Researcher: What is the target?

Modeller: Exodeoxyribonuclease III from Pseudomonadota, a DNA repair enzyme. The binder is a nanobody. Every structure and outcome here is computed, and no binding has been measured.

Researcher: These are the sequences, each numbered straight along its chain rather than by an antibody scheme.

Target: MRIATWNVNSLRVRHEQVLDWLETSAPDVLALQETKLTDDQFPIVDVAEAGYCAAYSGQRAYNGVALLSRRPPTEVVTDIPQFDDPQRRILAATIEGVRVVNLYVVNGSEVGSDKYEYKLHWLGRVTEYLATELRRHRYLVVLGDFNIAPTDLDVYDPELCRERILCSTPEREALRALLNVGLEDVFRRLHPEEPGFTWWDYRSAAFRRNLGLRIDLILASHALAQRATACEVDPAPRRLPRPSDHAPVWADFDLDTSG

Starting nanobody: QVQLVESGGGSVQAGGSLRLSCAASGNRDDLDAMGWFRQGPGKEREGVASIRLSDDIAYYTDSVKGRFTISQDNAKNTIYLQMNSLKPEDTAMYFCAGGLAYYGDDIRPSDFDYWGRGTQVTVSS

Computed backbone of the complex, before any changes:
């Protein structure tokens, strides 16, 4: 079972790139972030013609999340239970016996800002939700744009980035607390020494210079992580005209399909 | 749809100043970036300045750095180009552009989705 994540930085702009990637990579599940579309604008017909079911939760101009899957999603959740938040940043569904939680984590803008405090609060509430989901689902994947580089290995210049947004101690502690509910970082499990950057600023030729961060993650429950056979970053879309600033990340899981 | 209308063009002597305005209407909130481009006689359209609308980060082509300033008034859905110390080589049709996505410090026409009709700036020696 192949599960992928991609912050597309406007599905409206990147629609054709997504369809092309579905054709070439053929994932069983693709999680999208920053769709920047309302639900009535979602390209459901084009996705269906590509052979995918869709669940989506969007808003105008900002945010927005979707799950594209070969098989129909069930138990679709578009909000953190008991947390009334208008921002469209979470979408959960069950697909072929795997619980999939798609996150577009708050960027936070600048350490110490109101958006940064919102980020840390939002992560705390997501962590509570994930602990509940792990009690119900042995196979859980939590993926998306986490807007946090987990460690110094995940950053092109740890000293330059130290205690700045995406790399601050409070953000890394929040991510660690999230992992400690019972999740493993699949990429880092399979690649203990590779940086694995998933995002490069558009500015300063950062992609060509490989000045990146690993902030797009695939986290799995311990039972599911033991079945992970591959996890890779696909930088090819980052080379396209008008690319997203993020690259897709995918993982393969060896699941018993008989059961 | 986004519509962009430029104003403030005209004629000025070298060393003078002009301020261009671009009013955005329609679905302006869909834009991540706006910018100014110019096209001189027989030349390709070139980037002049760009601004990211969320936080006002701005970039300039080298030939205008220190002389031109891009800014926005979010309440009026308007961006400005303050042009100081004008030179005859600044003579061009100036175009406002809007982009659905921001692509950093390069100011390329292909990165913008909406265009105004332009306003003429003429700098006499």
């Amino acid at each position: 079972m192949r599960i992928a994540t991609w912050n597309v930085n406007s599905l409206r702009v990147r629609h054709e790139q997504v369809l092309d990637w579905l054709e070439t990579s053929a994932p069983d599940v693709l999680a999208l972030q920053e769709t920047k579309l309302t639900d009535d604008q979602f390209p459901i017909v084009d996705v269906a013609e590509a052979g995918y079911c869709a669940a989506y939760s969007g808003q105008r101009a900002y945010n927005g999340v979707a799950l594209l899957s070969r098989r129909p999603p069930t138990e679709v959740v578009t909000d953190i239970p008991q947390f009334d938040d208008p921002q469209r940043r979470i979408l959960a569904a069950t697909i072929e016996g795997v619980r999939v939680v798609n996150l577009y984590v708050v960027n936070g803008s600048e350490v110490g800002s109101d958006k940064y405090e919102y980020k840390l609060h939002w992560l705390g509430r997501v962590t509570e939700y994930l602990a509940t989901e792990l009690r119900r689902h042995r196979y859980l994947v939590v993926l998306g744009d986490f807007n946090i580089a987990p460690t110094d290995l995940d950053v092109y210049d740890p000293e330059l980035c130290r205690e700045r947004i995406l790399c601050s101690t409070p953000e890394r502690e929040a991510l660690r607390a999230l992992l400690n509910v019972g999740l493993e970082d699949v990429f880092r499990r399979l690649h203990p020494e590779e940086p694995g950057f998933t995002w490069w600023d558009y500015r300063s030729a950062a992609f060509r210079r490989n000045l990146g961060l690993r902030i797009d993650l695939i986290l799995a429950s311990h039972a599911l992580a033991q079945r992970a056979t591959a996890c890779e970053v696909d930088p090819a879309p980052r080379r396209l005209p008008r690319p997203s600033d993020h690259a897709p990340v995918w993982a393969d899981f060896d699941l018993d399909t008989s059961g | 749809q986004v519509q962009l209308v430029e104003s403030g063009g005209g004629s000025v002597q070298a060393g003078g100043s002009l301020r261009l305005s671009c009013a955005a209407s329609g679905n302006r909130d869909d834009l991540d970036a706006m910018g100014w481009f110019r096209q001189g006689p027989g030349k390709e359209r070139e980037g002049v300045a760009s601004i990211r609308l969320s936080d006002d980060i701005a970039y300039y082509t080298d030939s205008v750095k220190g002389r031109f300033t891009i800014s926005q008034d979010n309440a009026k859905n308007t961006i400005y180009l303050q042009m100081n110390s004008l030179k005859p080589e600044d003579t061009a049709m100036y175009f406002c552009a809007g982009g659905l996505a921001y692509y950093g410090d390069d100011i390329r026409p292909s990165d913008f989705d909406y265009w105004g009709r332009g306003t003429q700036v003429t700098v006499s020696s």

Where is the site?

Modeller: It is a patch rich in positive charge. The target contributes R12, V13 and R14 from a helical region, and N9, K36, R60, A61, Y202, R203, S204, R242 and P243 from loops.

Researcher: What does A101->W in the nanobody's CDR3 do?

Modeller: It is expected to hurt badly. A101 only grazes the target's R14, and with tryptophan there the nanobody has no reliable predicted placement. A large ring may not fit where a methyl group sat.

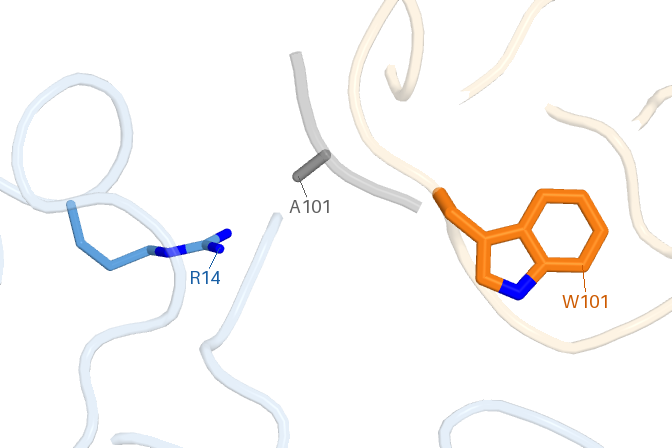
A101->W laid onto the earlier design's pose near the target's R14, with the old side chain gray, the new one orange and target residues blue. These views use one predicted model apiece and draw its polar contacts as dashes; the discussion ignores those that don't recur across predictions.

Researcher: And G104->Q, in the same loop?

Modeller: That should also hurt a great deal. G104 lies lightly against the target's Y202 and R203, while the glutamine variant finds no convincing binding mode. Glycine takes little room and allows unusual backbone angles, and either property could matter here.

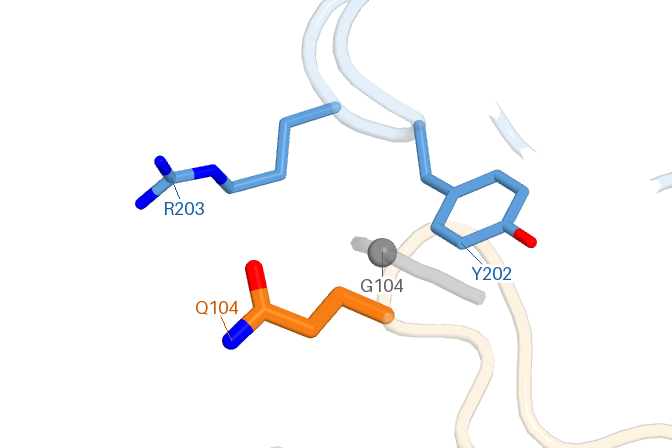
G104->Q beside the target's Y202 and R203.

Researcher: What about Y102->D?

Modeller: The prediction is that it hurts severely. The nanobody's Y102 only brushes the target's Y202 and R203, yet with aspartate the docking becomes uncertain. An acid near arginine sounds suitable, so I infer that the ring does something those light contacts don't reveal, perhaps supporting CDR3.

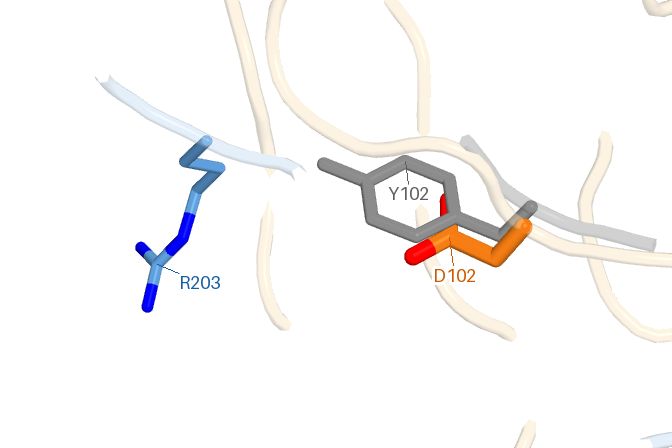
Y102->D near the target's R203.

Researcher: How does D30->Q + Y102->T fare?

Modeller: The pair is expected to hurt. In CDR1, D30 forms salt bridges with the target's R12 and R60, whereas neutral glutamine offers just a hydrogen bond to R12. T102 still skims the target's Y202 but no longer R203. The nanobody's Y103 also loses its hydrogen bond to the target's R242, and D113 its salt bridge to that residue.

There are gains: the nanobody's D29 rests against R60, its S54 meets the target's Y62, and its R52 leaves the like-charged R203 and pairs with the target's D245. They apparently don't compensate, and neither swap can be blamed separately.

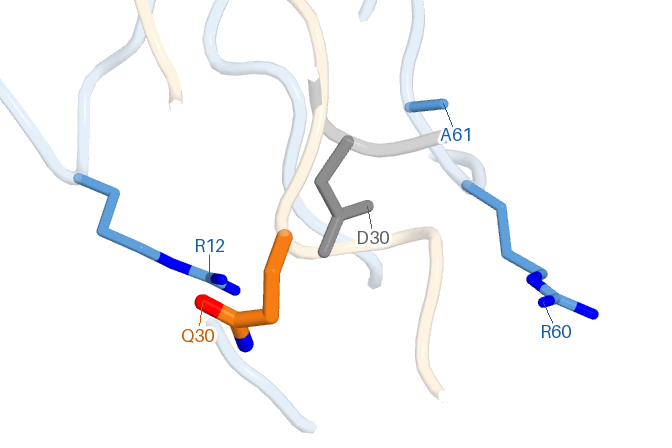
D30->Q with the target's R12, R60 and A61.

Researcher: What happens with D32->E in CDR1?

Modeller: It is predicted to hurt sharply. D32 makes a salt bridge with the target's K36, and the glutamate variant has no dependable docked structure. The charge is unchanged, so the extra carbon probably puts the acid out of position.

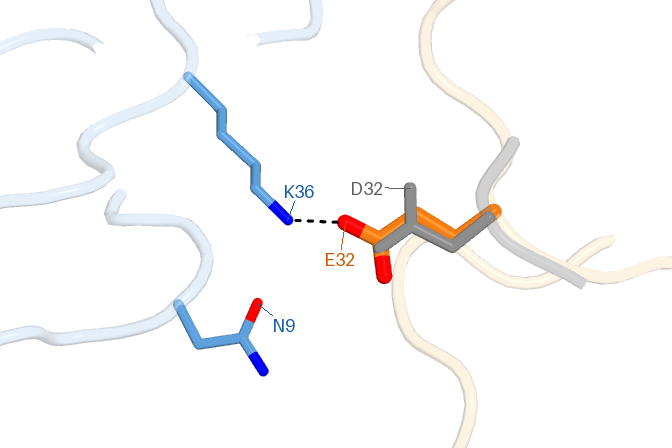
D32->E with the target's N9 and K36.

Researcher: And G104->D?

Modeller: Expect it to hurt heavily. Glycine's slight contact with the target's Y202 and R203 gives way to a complex that can't be modelled with confidence. Since neutral and acidic replacements both fare poorly, the likely trouble is having a side chain here at all.

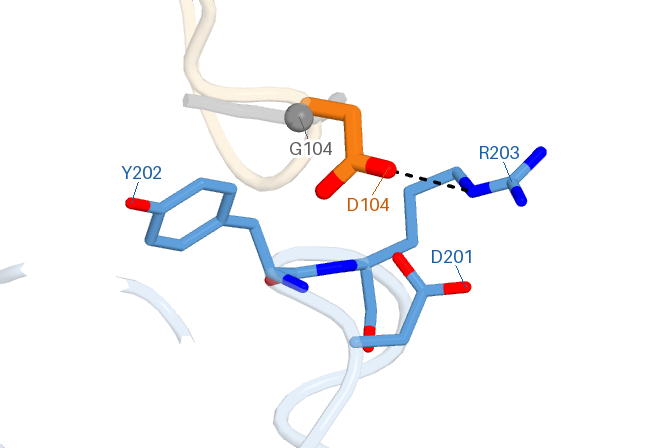
G104->D near the target's D201, Y202 and R203.

Researcher: What about D29->G + Y59->E?

Modeller: Together they are expected to help, and this variant becomes the current lead. Position 29 in CDR1 just grazes the target's A61, before and after. In CDR2, Y59 lay against the target's R203, while E59 has no consistent partner. The contacts don't explain the gain. Negative charge near R203 or a more flexible CDR1 might contribute, but the swaps aren't separated.

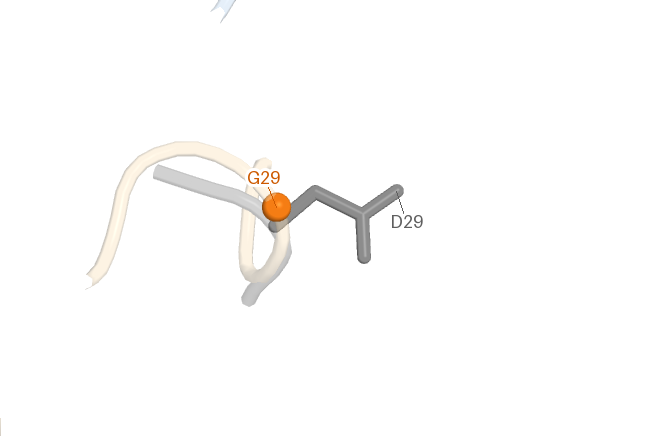
D29->G, with no target residue close enough to be drawn.

Researcher: What does R52->H in CDR2 do to that lead?

Modeller: It is likely to hurt, so R52 stays. That arginine sits near the target's R203, and histidine removes the pairing of like charges without making a lasting contact of its own. Meanwhile the nanobody's D32 loses its salt bridge to the target's K36. Relieving an apparent repulsion may therefore disturb a useful contact elsewhere.

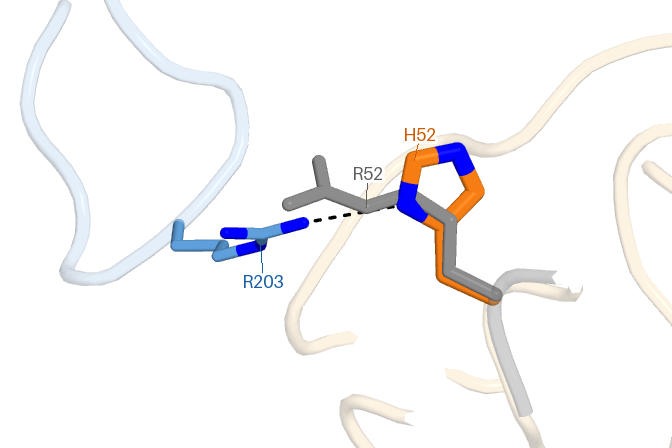
R52->H near the target's R203.

Researcher: And L100->G + D113->I, both in CDR3?

Modeller: They are expected to hurt considerably. In the current lead, L100 nestles against the target's R12 and V13, and D113 forms a salt bridge with R242. The swaps remove both the nonpolar side chain and the charge, and no trustworthy arrangement emerges. Either loss, or both, could be responsible.

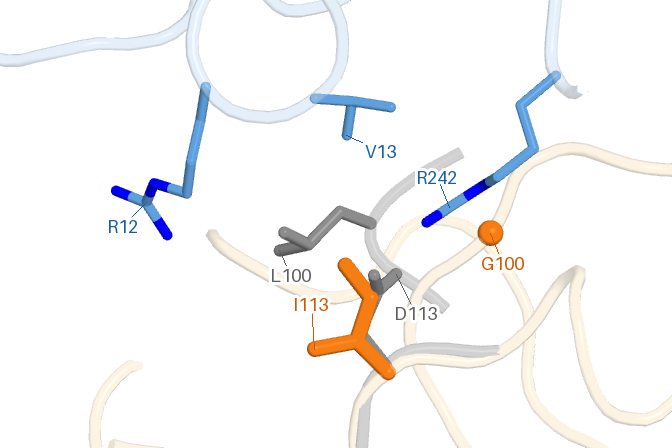
L100->G + D113->I laid onto the earlier design's pose, with the target's R12, V13 and R242.

Researcher: How about D32->Y?

Modeller: This is predicted to hurt greatly. Tyrosine cannot replace the salt bridge to the target's K36, and the nanobody's position becomes unclear. Taken with the glutamate result, that suggests a spot suited to a short acid.

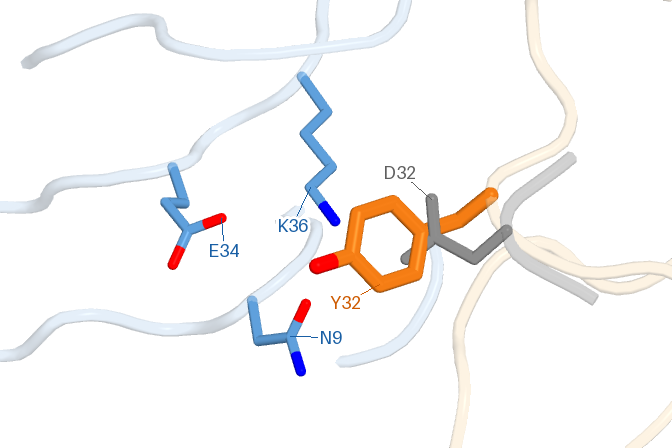
D32->Y with the target's N9, E34 and K36.

Researcher: What of D30->E + D32->N?

Modeller: The combination should hurt badly. It lengthens the acid that pairs with the target's R12 and R60 and neutralizes the one that pairs with K36, leaving no credible model of the complex. That fits a need for precisely placed charges in CDR1, though it doesn't show whether E30 alone would be tolerated.

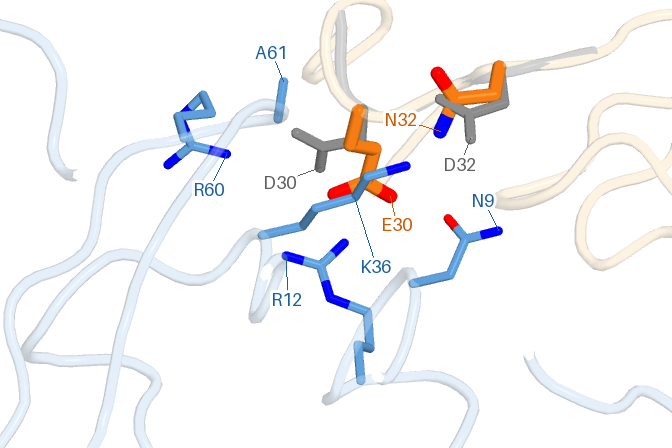
D30->E + D32->N laid onto the earlier design's pose, with the target's N9, R12, K36, R60 and A61.

Researcher: And D105->E in CDR3?

Modeller: That one is expected to help, and it joins G29 and E59 in the current lead. Like aspartate, E105 lies against the target's R203 and hydrogen bonds to the backbone of S204. The differences are around it: the nanobody's E59 gains a salt bridge to R203, Y102 gains a hydrogen bond to it, and R52 is no longer close to it. The longer side chain plausibly lets R203 settle among better partners.

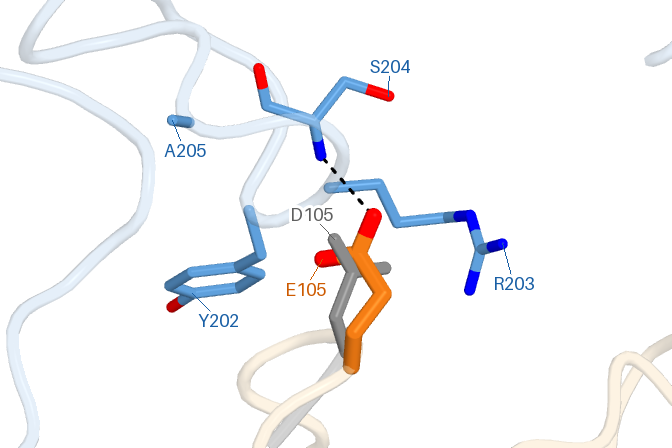
D105->E with the target's Y202, R203, S204 and A205.

Researcher: What does Y102->E do in that setting?

Modeller: The modelling says it hurts a lot. Y102 now both lies against the target's R203 and hydrogen bonds to it, and with glutamate the docking is unresolved. Every variant lacking this tyrosine has fared worse, although threonine came with another swap. Charge seems a poor substitute for the ring.

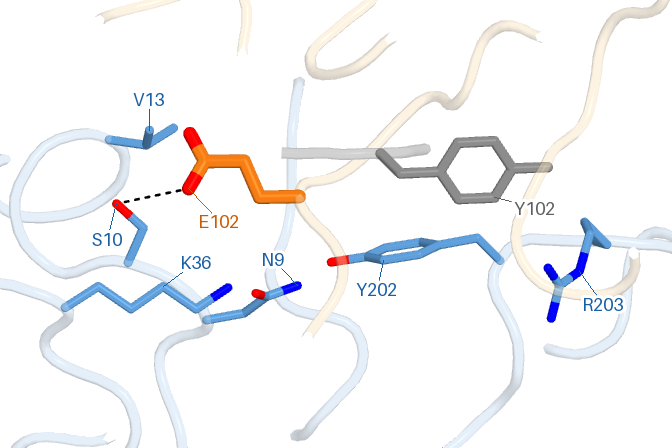
Y102->E with the target's N9, S10, V13, K36, Y202 and R203.

Researcher: And L100->S?

Modeller: It is expected to hurt markedly. Small, polar serine cannot reproduce leucine's fit against the target's R12 and V13, and no well-defined complex is predicted. Here D113 is kept, so losing leucine is enough by itself. Valine and the hydrocarbon stretch of arginine probably want a nonpolar neighbour.

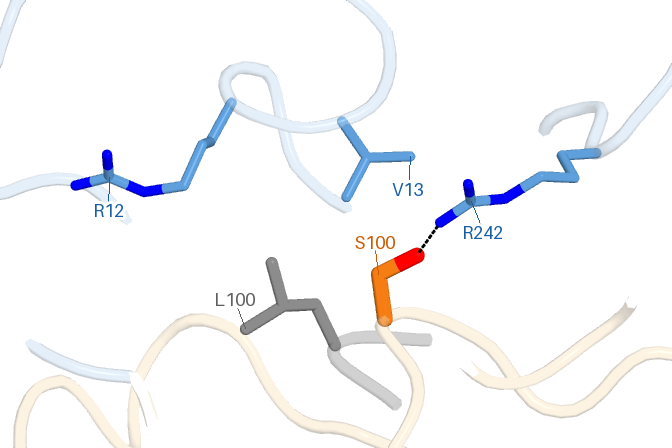
L100->S with the target's R12, V13 and R242.

Researcher: What about E59->D?

Modeller: It is predicted to help, making this variant the current lead. Both acids form a salt bridge with the target's R203, so the contacts don't account for the difference. The shorter side chain may hold that pairing with less freedom to move.

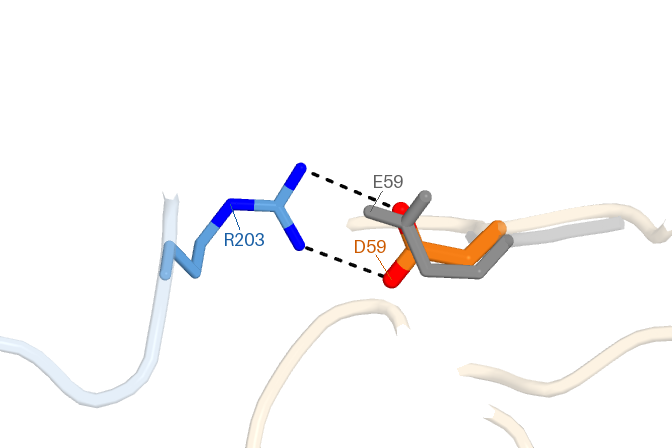
E59->D beside the target's R203.

Researcher: Which design comes out best overall?

Modeller: The one carrying D29->G + Y59->D + D105->E. Its interface is predicted with confidence, and it is expected to bind far better than the starting nanobody.

Its sequence is: QVQLVESGGGSVQAGGSLRLSCAASGNRGDLDAMGWFRQGPGKEREGVASIRLSDDIADYTDSVKGRFTISQDNAKNTIYLQMNSLKPEDTAMYFCAGGLAYYGEDIRPSDFDYWGRGTQVTVSS

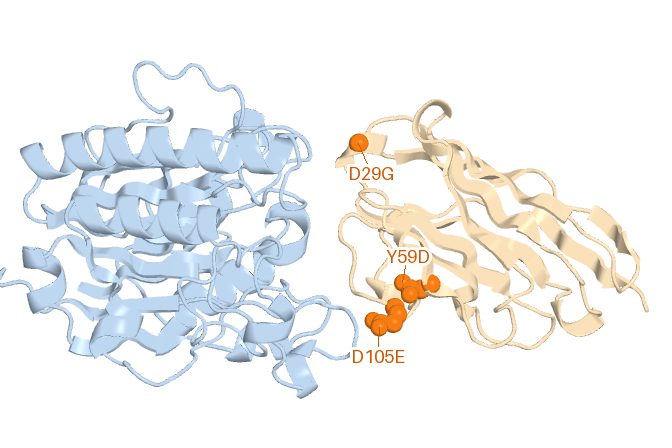
The whole final complex, with the target pale blue, the nanobody pale orange and the side chains that differ from the start as orange spheres.

Researcher: So what does this target want from a binder?

Modeller: The predictions favor acids of the right length facing its basic residues. On the nanobody, that means D30 for the target's R12 and R60, D32 for K36, D59 for R203 and D113 for R242, with E105 against R203 and the S204 backbone. Aspartate is preferred at 32 and 59, and glutamate at 105. The evidence for D30 and D113 is less direct, because they change only in paired swaps.

They also favor nonpolar and aromatic side chains in CDR3: L100 against the target's R12 and V13, and Y102 on R203. The nanobody's Y103 hydrogen bonds to R14 and R242 and lies against them, Y202 and P243, though no variant tests it.

They argue against bulk at 101, replacing G104, shrinking L100, or trading R52 for histidine. And even on this positive surface, an added acid is expected to hurt when it displaces the nanobody's Y102 or G104.